# Tuning a minibinder against an amidase domain

The target, an N-acetylmuramoyl-L-alanine amidase domain-containing protein: MTIAEFRQELIDKRDYFYQFPWPATTYGHWTAGRYFTTFNDYHFNVDGDGEIIYTRPLDEVPKATWHRNTGSIAIALCCCYNARPNDMGEYPPTEAQIETLAKMFAVIAEVFDNPIDREHFMTHGEAANDDGYGLYSGEPDCRWDLEQLCDQDEIGTGGDILRGKAQWYLENGV

The starting binder, 63 residues long: RNISRRQKRYFRKMLLKKGAGLSPEAFKAFVAEQFEKYFGAEGESLEDYGFDSVDELIDDLFN

Folding the sequences together gives this model.
């Protein structure tokens, strides 16, 4: 699906999100899988080439971010099979995946008239940290999606990088 | 794990705004109704969020 098609689908489904007491909130994920394997737990997957794949209707509750799914938009990068801290493994996030996710954040911010901040755009790892099941929580099923975007990045910076890129696209055009 | 701190913040604000002027008993019924509406999706209950009663939910939201 193109960015233009994605924008139109957001416009068509926007009113569904206004019924909730919280603003439409976007959660970025990784699948912990390979570049071309998609999952319908998310509304959208972004494959290794940066292509947007519509995998669950926007007006359907996703199965993505524990206790945060209602009124949310879930987008997953198909990457990070066997990723570990400071070692993204054989399937690191691609540049195309990162840029597409940032563009998708910018389009969502435009369509919903929401600022690109941590209140409206989070990573699953950021949500997990806030909710007590993050990377250093001691939980056996911890989540740290997109806390780190490449081996060289400091852990915990991925959300800020994505929001920074998204803000640039919002101001300059996708 | 319970309702996230973020969701509690928004849910509490909505309950106070839309439930303004309700008696304590009517407010409790309103809280139960709104919980079912926004958190009861996919069949989740108060117990699934770690609450044994609406009173416990209200305590968590406001205390």
């Amino acid at each position: 699906m193109t960015i233009a098609e994605f924008r139109q689908e957001l416009i068509d489904k926007r009113d569904y999100f206004y019924q909730f007491p919280w603003p439409a909130t976007t959660y970025g994920h990784w699948t912990a899988g390979r570049y071309f394997t998609t999952f319908n737990d998310y509304h959208f997957n972004v494959d290794g080439d940066g292509e947007i794949i519509y995998t669950r209707p926007l007006d359907e509750v996703p199965k993505a971010t524990w206790h945060r799914n209602t009124g949310s938009i879930a987008i997953a990068l198909c990457c990070c099979y066997n990723a570990r801290p400071n070692d993204m493994g054989e399937y690191p996030p691609t540049e195309a995946q990162i840029e597409t996710l940032a563009k998708m954040f910018a389009v969502i911010a435009e369509v919903f008239d929401n600022p690109i901040d941590r209140e409206h755009f989070m990573t699953h790892g950021e949500a997990a940290n806030d909710d007590g099941y993050g990377l250093y929580s001691g939980e056996p099923d911890c989540r740290w999606d997109l806390e780190q975007l490449c081996d060289q990045d400091e852990i915990g910076t991925g959300g800020d990088i994505l929001r920074g890129k998204a803000q640039w696209y919002l101001e300059n055009g996708v | 794990r319970n309702i996230s701190r973020r969701q509690k913040r928004y849910f509490r604000k909505m309950l106070l705004k839309k439930g303004a002027g309700l008696s304590p008993e009517a407010f409790k019924a309103f809280v139960a109704e709104q919980f079912e509406k926004y958190f009861g999706a996919e069949g989740e209950s108060l117990e699934d969020y770690g609450f044994d009663s609406v009173d416990e939910l209200i305590d968590d939201l406001f205390n």

The site is mostly loops. The target offers a nonpolar stretch (F20, P21, W22, P23) with T25 on a nearby strand, a more polar stretch from H67 to T70, and V61, E119 and H120.

Every effect on binding below comes from computation rather than experiment, as does every structure. Each step mutates the working design, meaning the best binder so far.

## Helix 1 and the loop after helix 2

Step 1 is Y10->F in helix 1. The starting binder has no reliable placement on the target, so its Y10 has no assignable contacts. Here's the deal with this variant: it is predicted to bind worse. Its placement is also uncertain, so contacts can't explain the cost of removing the hydroxyl.

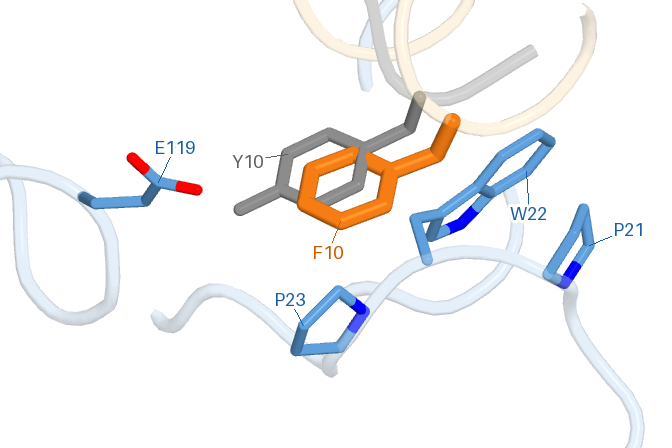
Y10->F with target P21, W22, P23 and E119, showing the old side chain in gray, the new one in orange and target residues in blue. Dashes in these pictures mark polar contacts in a single prediction; the discussion ignores those that don't recur across predictions.

Step 2, E42->N, swaps a loop acid with unknown partners for a shorter amide. It seems from the prediction that this variant binds less strongly than the working design. It doesn't settle on the target either, leaving the cause open.

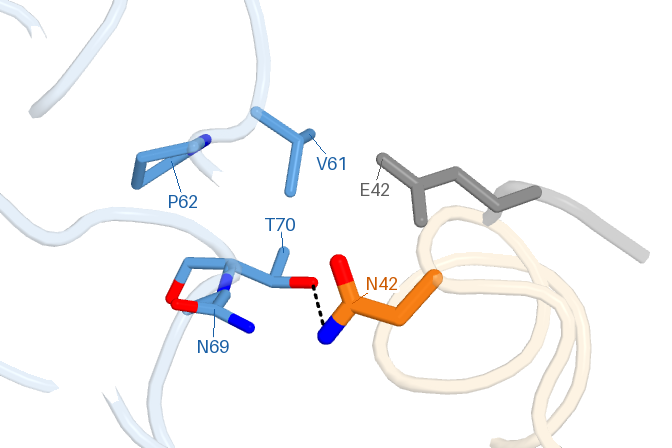
E42->N with target V61, P62, N69 and T70.

Step 3, E42->F, puts an aromatic ring in the same spot. As for this variant's binding, it is computed to be on par with the working design's. There are still no trustworthy contacts, and the starting sequence stays.

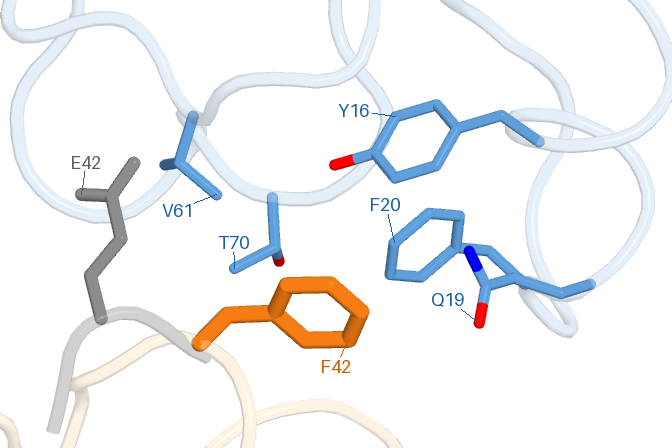
E42->F, with the old binder laid onto the new pose, near target Y16, Q19, F20, V61 and T70.

## The N-terminal end and both helices

Step 4 is S4->A, in the loop before helix 1, again with no known partners. With it introduced, predicted affinity rises, and the mutation is kept. The binder now has a credible placement, with its A4 against target R68. That small contact alone hardly explains the change.

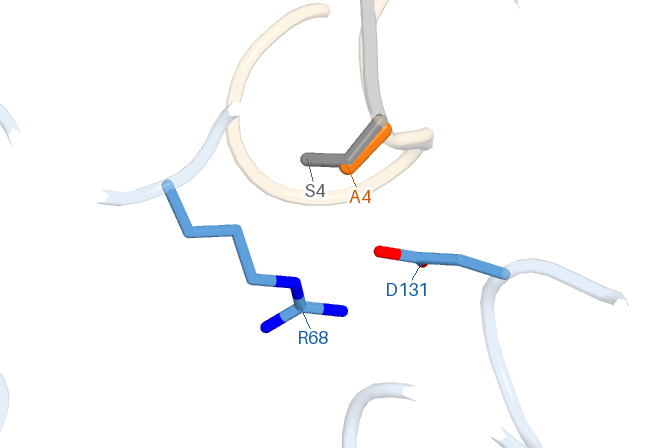
S4->A with target R68 and D131.

Step 5 combines R6->I in helix 1 with F39->M in helix 2. Binder R6 lies against target T25 and E119, hydrogen bonding to T25 and the E119 backbone and forming a salt bridge with E119. Binder F39 touches target W22. So here's the deal: the pair is predicted to bind better, and both carry forward.

Binder I6 fits against target P23, T25, E119 and H120, while M39 stays on target W22. Binder E44 and the D48 backbone gain hydrogen bonds to target H67, and binder Y10 loses its contacts with target P21 and E119. A compact hydrophobe may suit the patch beside target P23, but neither mutation can be credited alone.

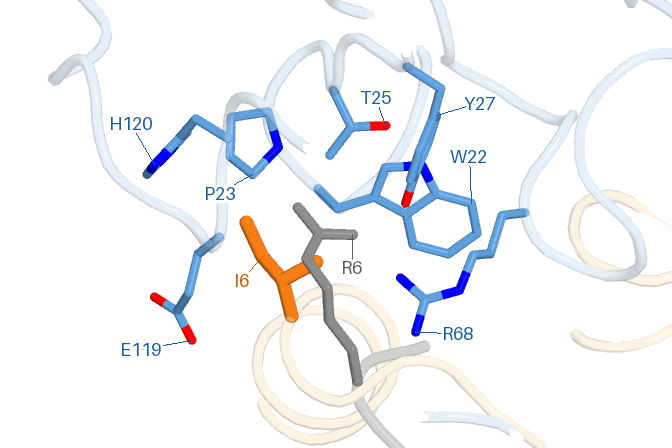
R6->I with target P23, T25, E119 and H120.

## Around target H67 and R68

Step 6, Y49->S, removes a binder loop ring that rests on target H67. This variant seems, in the model, to bind less strongly than the working design. The serine holds no lasting target contact, and although binder E42 picks up target T70, that apparently doesn't make up for the ring.

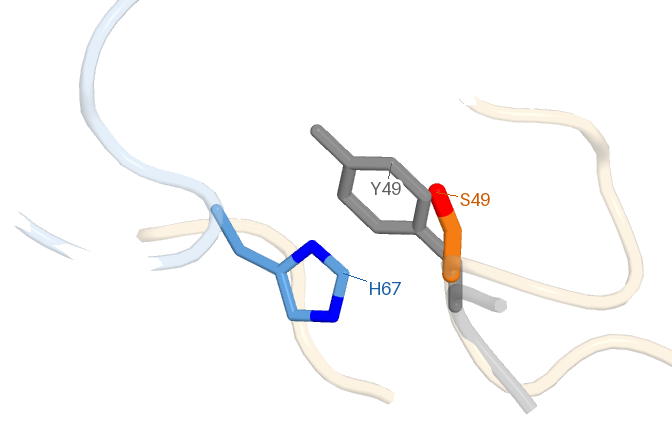
Y49->S with target H67.

Step 7 pairs the loop mutations A4->T and D48->N. Binder A4 touches target R68, and the D48 backbone hydrogen bonds to target H67. For this variant, computed binding is far weaker than the working design's. Both contacts survive, so they don't explain the drop. Threonine's branched bulk or the lost negative charge could be responsible.

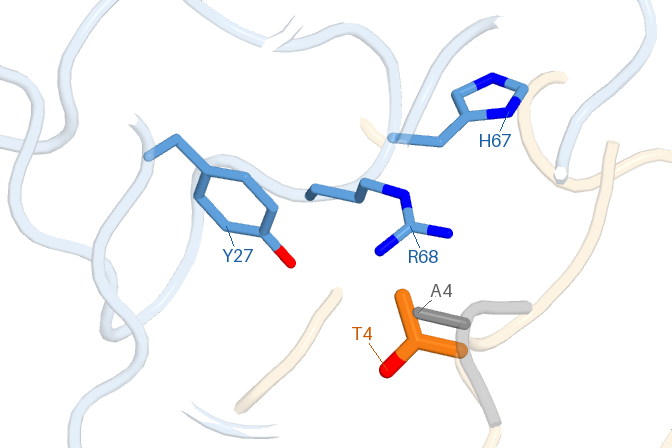
A4->T with target Y27, H67 and R68.

Step 8, Y49->N, replaces the ring on target H67 with a small amide. With that change, predicted affinity falls. The asparagine only grazes the histidine, suggesting that this contact needs a larger surface.

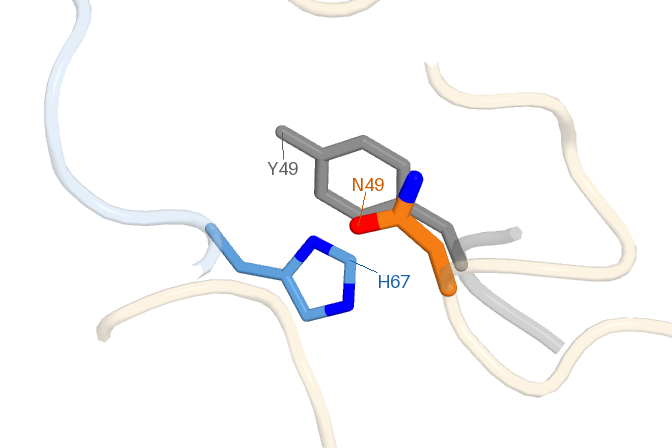
Y49->N with target H67.

Step 9, A4->D, puts an acid where alanine meets target R68. Here's how it goes: the variant is predicted to bind far worse. The aspartate still touches the arginine, but no salt bridge appears. It may be giving up water without a polar interaction in return.

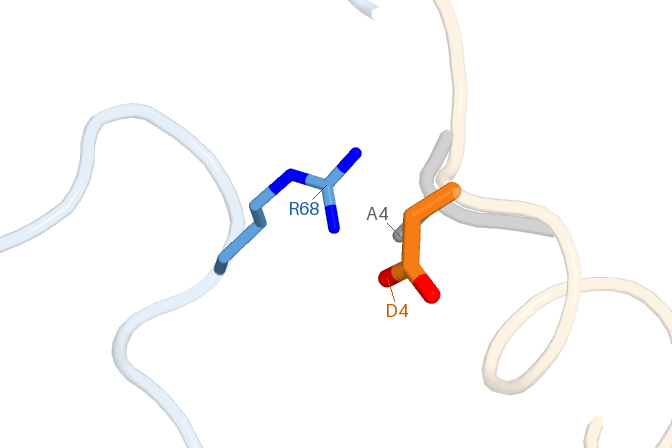
A4->D with target R68.

## Around target P21, W22 and the neighboring loop

Step 10 combines Q7->P and E42->D. Binder Q7, in helix 1, leans on target W22, while binder E42 touches target V61 and N69 and hydrogen bonds to the latter. In the prediction, this variant appears to bind far less strongly than the working design. The binder no longer has a dependable placement. Proline may distort the helix, or aspartate may be too short to reach its partners.

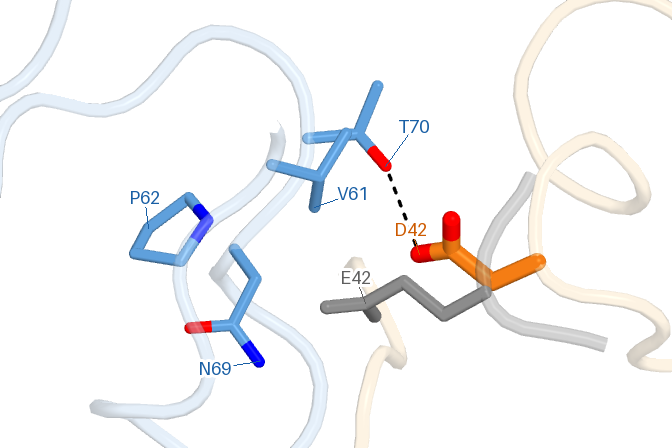
E42->D with target V61, P62, N69 and T70.

Step 11 makes Q7->M and Y49->L, at residues touching target W22 and H67, respectively. This variant's modelled binding comes out weaker than the working design's. Both replacements keep those partners, but binder Y38 loses target W22, and binder E44 loses its hydrogen bond to target H67. Either mutation may be shifting its neighbors.

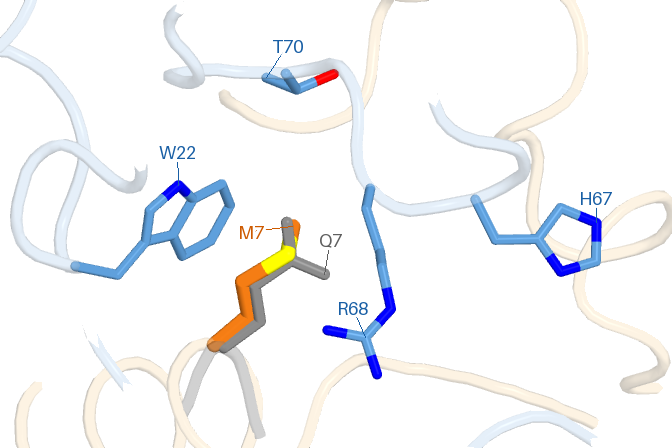
Q7->M with target W22, H67, R68 and T70.

Step 12, M14->V, shortens a helix 1 residue that sits on target P21. With valine in place, expected affinity drops. The contact remains, and binder F11 also reaches that proline, so the contacts offer no clear cause. Valine's weaker preference for helices is one possibility.

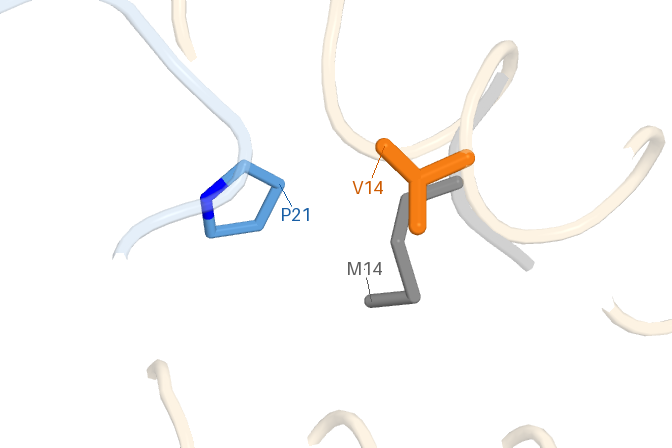
M14->V with target P21.

Step 13, A4->S, restores the original residue where alanine touches target R68. The deal here is that predicted binding is about the same, so alanine stays. Serine makes the same contact. Alanine's earlier advantage apparently depends on the surrounding sequence, and either small, neutral residue now serves.

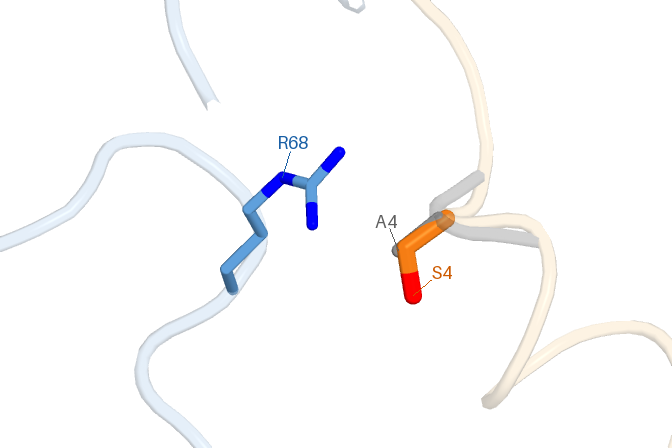
A4->S with target R68.

Step 14 is Q7->R, replacing the glutamine against target W22. It seems this variant binds more strongly in the model, and it becomes the working design. The arginine keeps target W22, adds target R68, and hydrogen bonds to the target's R68 and T70 backbones and T70 side chain. Its long stem and polar tip probably let it bridge both loops, which neither glutamine nor methionine does here.

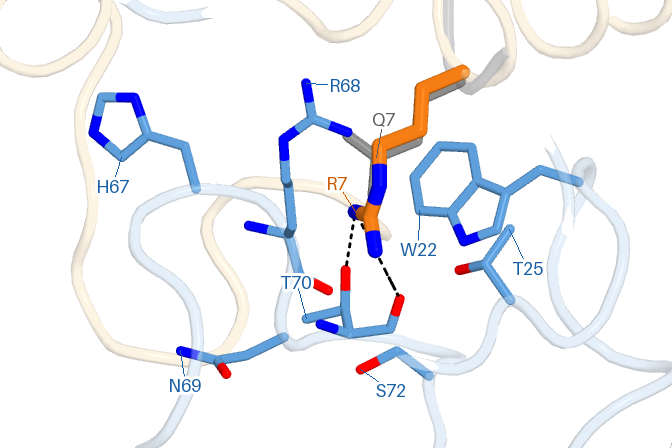
Q7->R with target W22, R68 and T70.

## Target E119 and the nonpolar loop

Step 15 makes I6->H and R9->Q in helix 1. Binder I6 covers target P23, T25, E119 and H120, and binder R9 forms a salt bridge with target E119. The pair's computed binding is weaker than the working design's. The histidine only brushes target T25, Y27, R68 and E119, and the glutamine has no consistent partner, though binder Y10 regains a hydrogen bond to target E119. Looser packing, the missing salt bridge or both may be the cause.

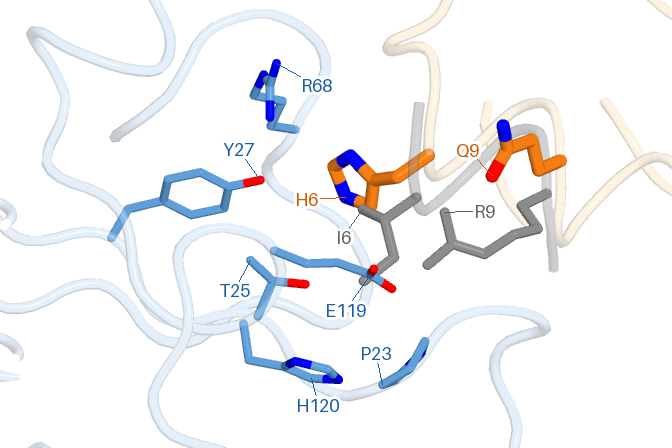
I6->H and R9->Q with target P23, T25, Y27, R68, E119 and H120.

Step 16 pairs R9->V with Y38->F. Binder R9 has its salt bridge to target E119, while binder Y38, in helix 2, lies across target F20, P21 and W22 and hydrogen bonds through its backbone to target T70. With both introduced, predicted affinity rises, and both are kept.

The phenylalanine retains those contacts, the valine has no regular target partner, and the binder's I6 backbone gains a hydrogen bond to target E119. The salt bridge is thus dispensable in this combination. Dropping the hydroxyl may suit the nonpolar loop, but the mutations' contributions can't be separated.

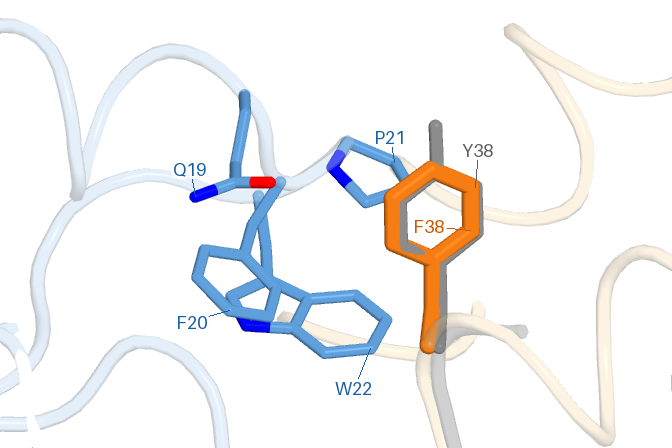
Y38->F with target Q19, F20, P21 and W22.

Step 17 combines I6->M and F38->G. Binder I6 contacts target P23, T25, E119 and H120, and binder F38 covers target F20 through W22. So here's the deal: this variant is predicted to bind far worse. Glycine keeps only the backbone bond to target T70, and methionine loses target H120 and the backbone bond to target E119. Binder R7 also loses a hydrogen bond to target T70, and binder F11 comes off target W22. Removing the ring plausibly does much of the damage, though methionine may contribute.

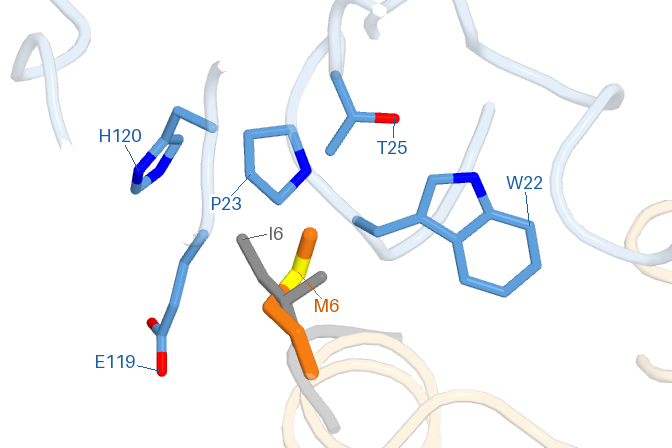
I6->M with target W22, P23, T25, E119 and H120.

## The whole interface

The best design comes from step 16 and carries S4->A, R6->I, Q7->R, R9->V, Y38->F and F39->M. It is predicted to bind far better than the start, with a confidently modelled interface.

Its sequence: RNIARIRKVYFRKMLLKKGAGLSPEAFKAFVAEQFEKFMGAEGESLEDYGFDSVDELIDDLFN

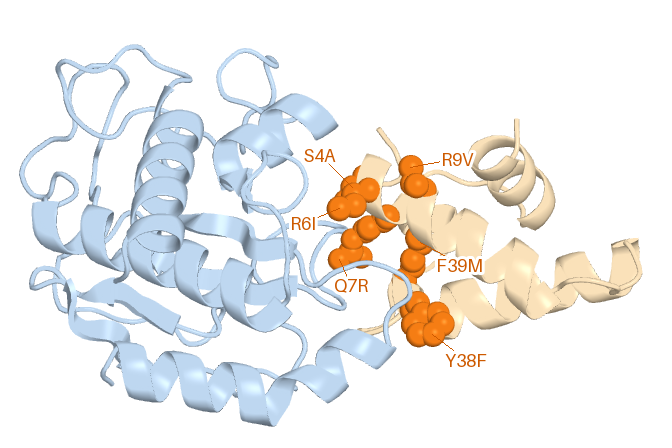
The final complex, with the target in pale blue, the binder in pale orange and side chains that differ from the start as orange spheres.

The predictions favor a binder that covers the target's F20 to P23 loop with aromatic and hydrophobic side chains, here binder Y10, F11, M14, F38 and M39. They favor arginine at binder position 7, linking target W22 to R68 and T70, and a small, neutral residue at position 4. Isoleucine at position 6 and a ring at 38 look well suited, though they are only tested in pairs. In the binder's loop, tyrosine at 49 is preferred against target H67, and glutamate at 42 sits on target V61.

They argue against aspartate at binder position 4, valine at 14 and small polar residues at 49. Threonine at 4, proline at 7 and glycine at 38 are also suspect, since each belongs to a pair with a large predicted loss. Matching charges is a poor guide here: an acid beside target R68 fares badly, and the best design has no salt bridge to target E119.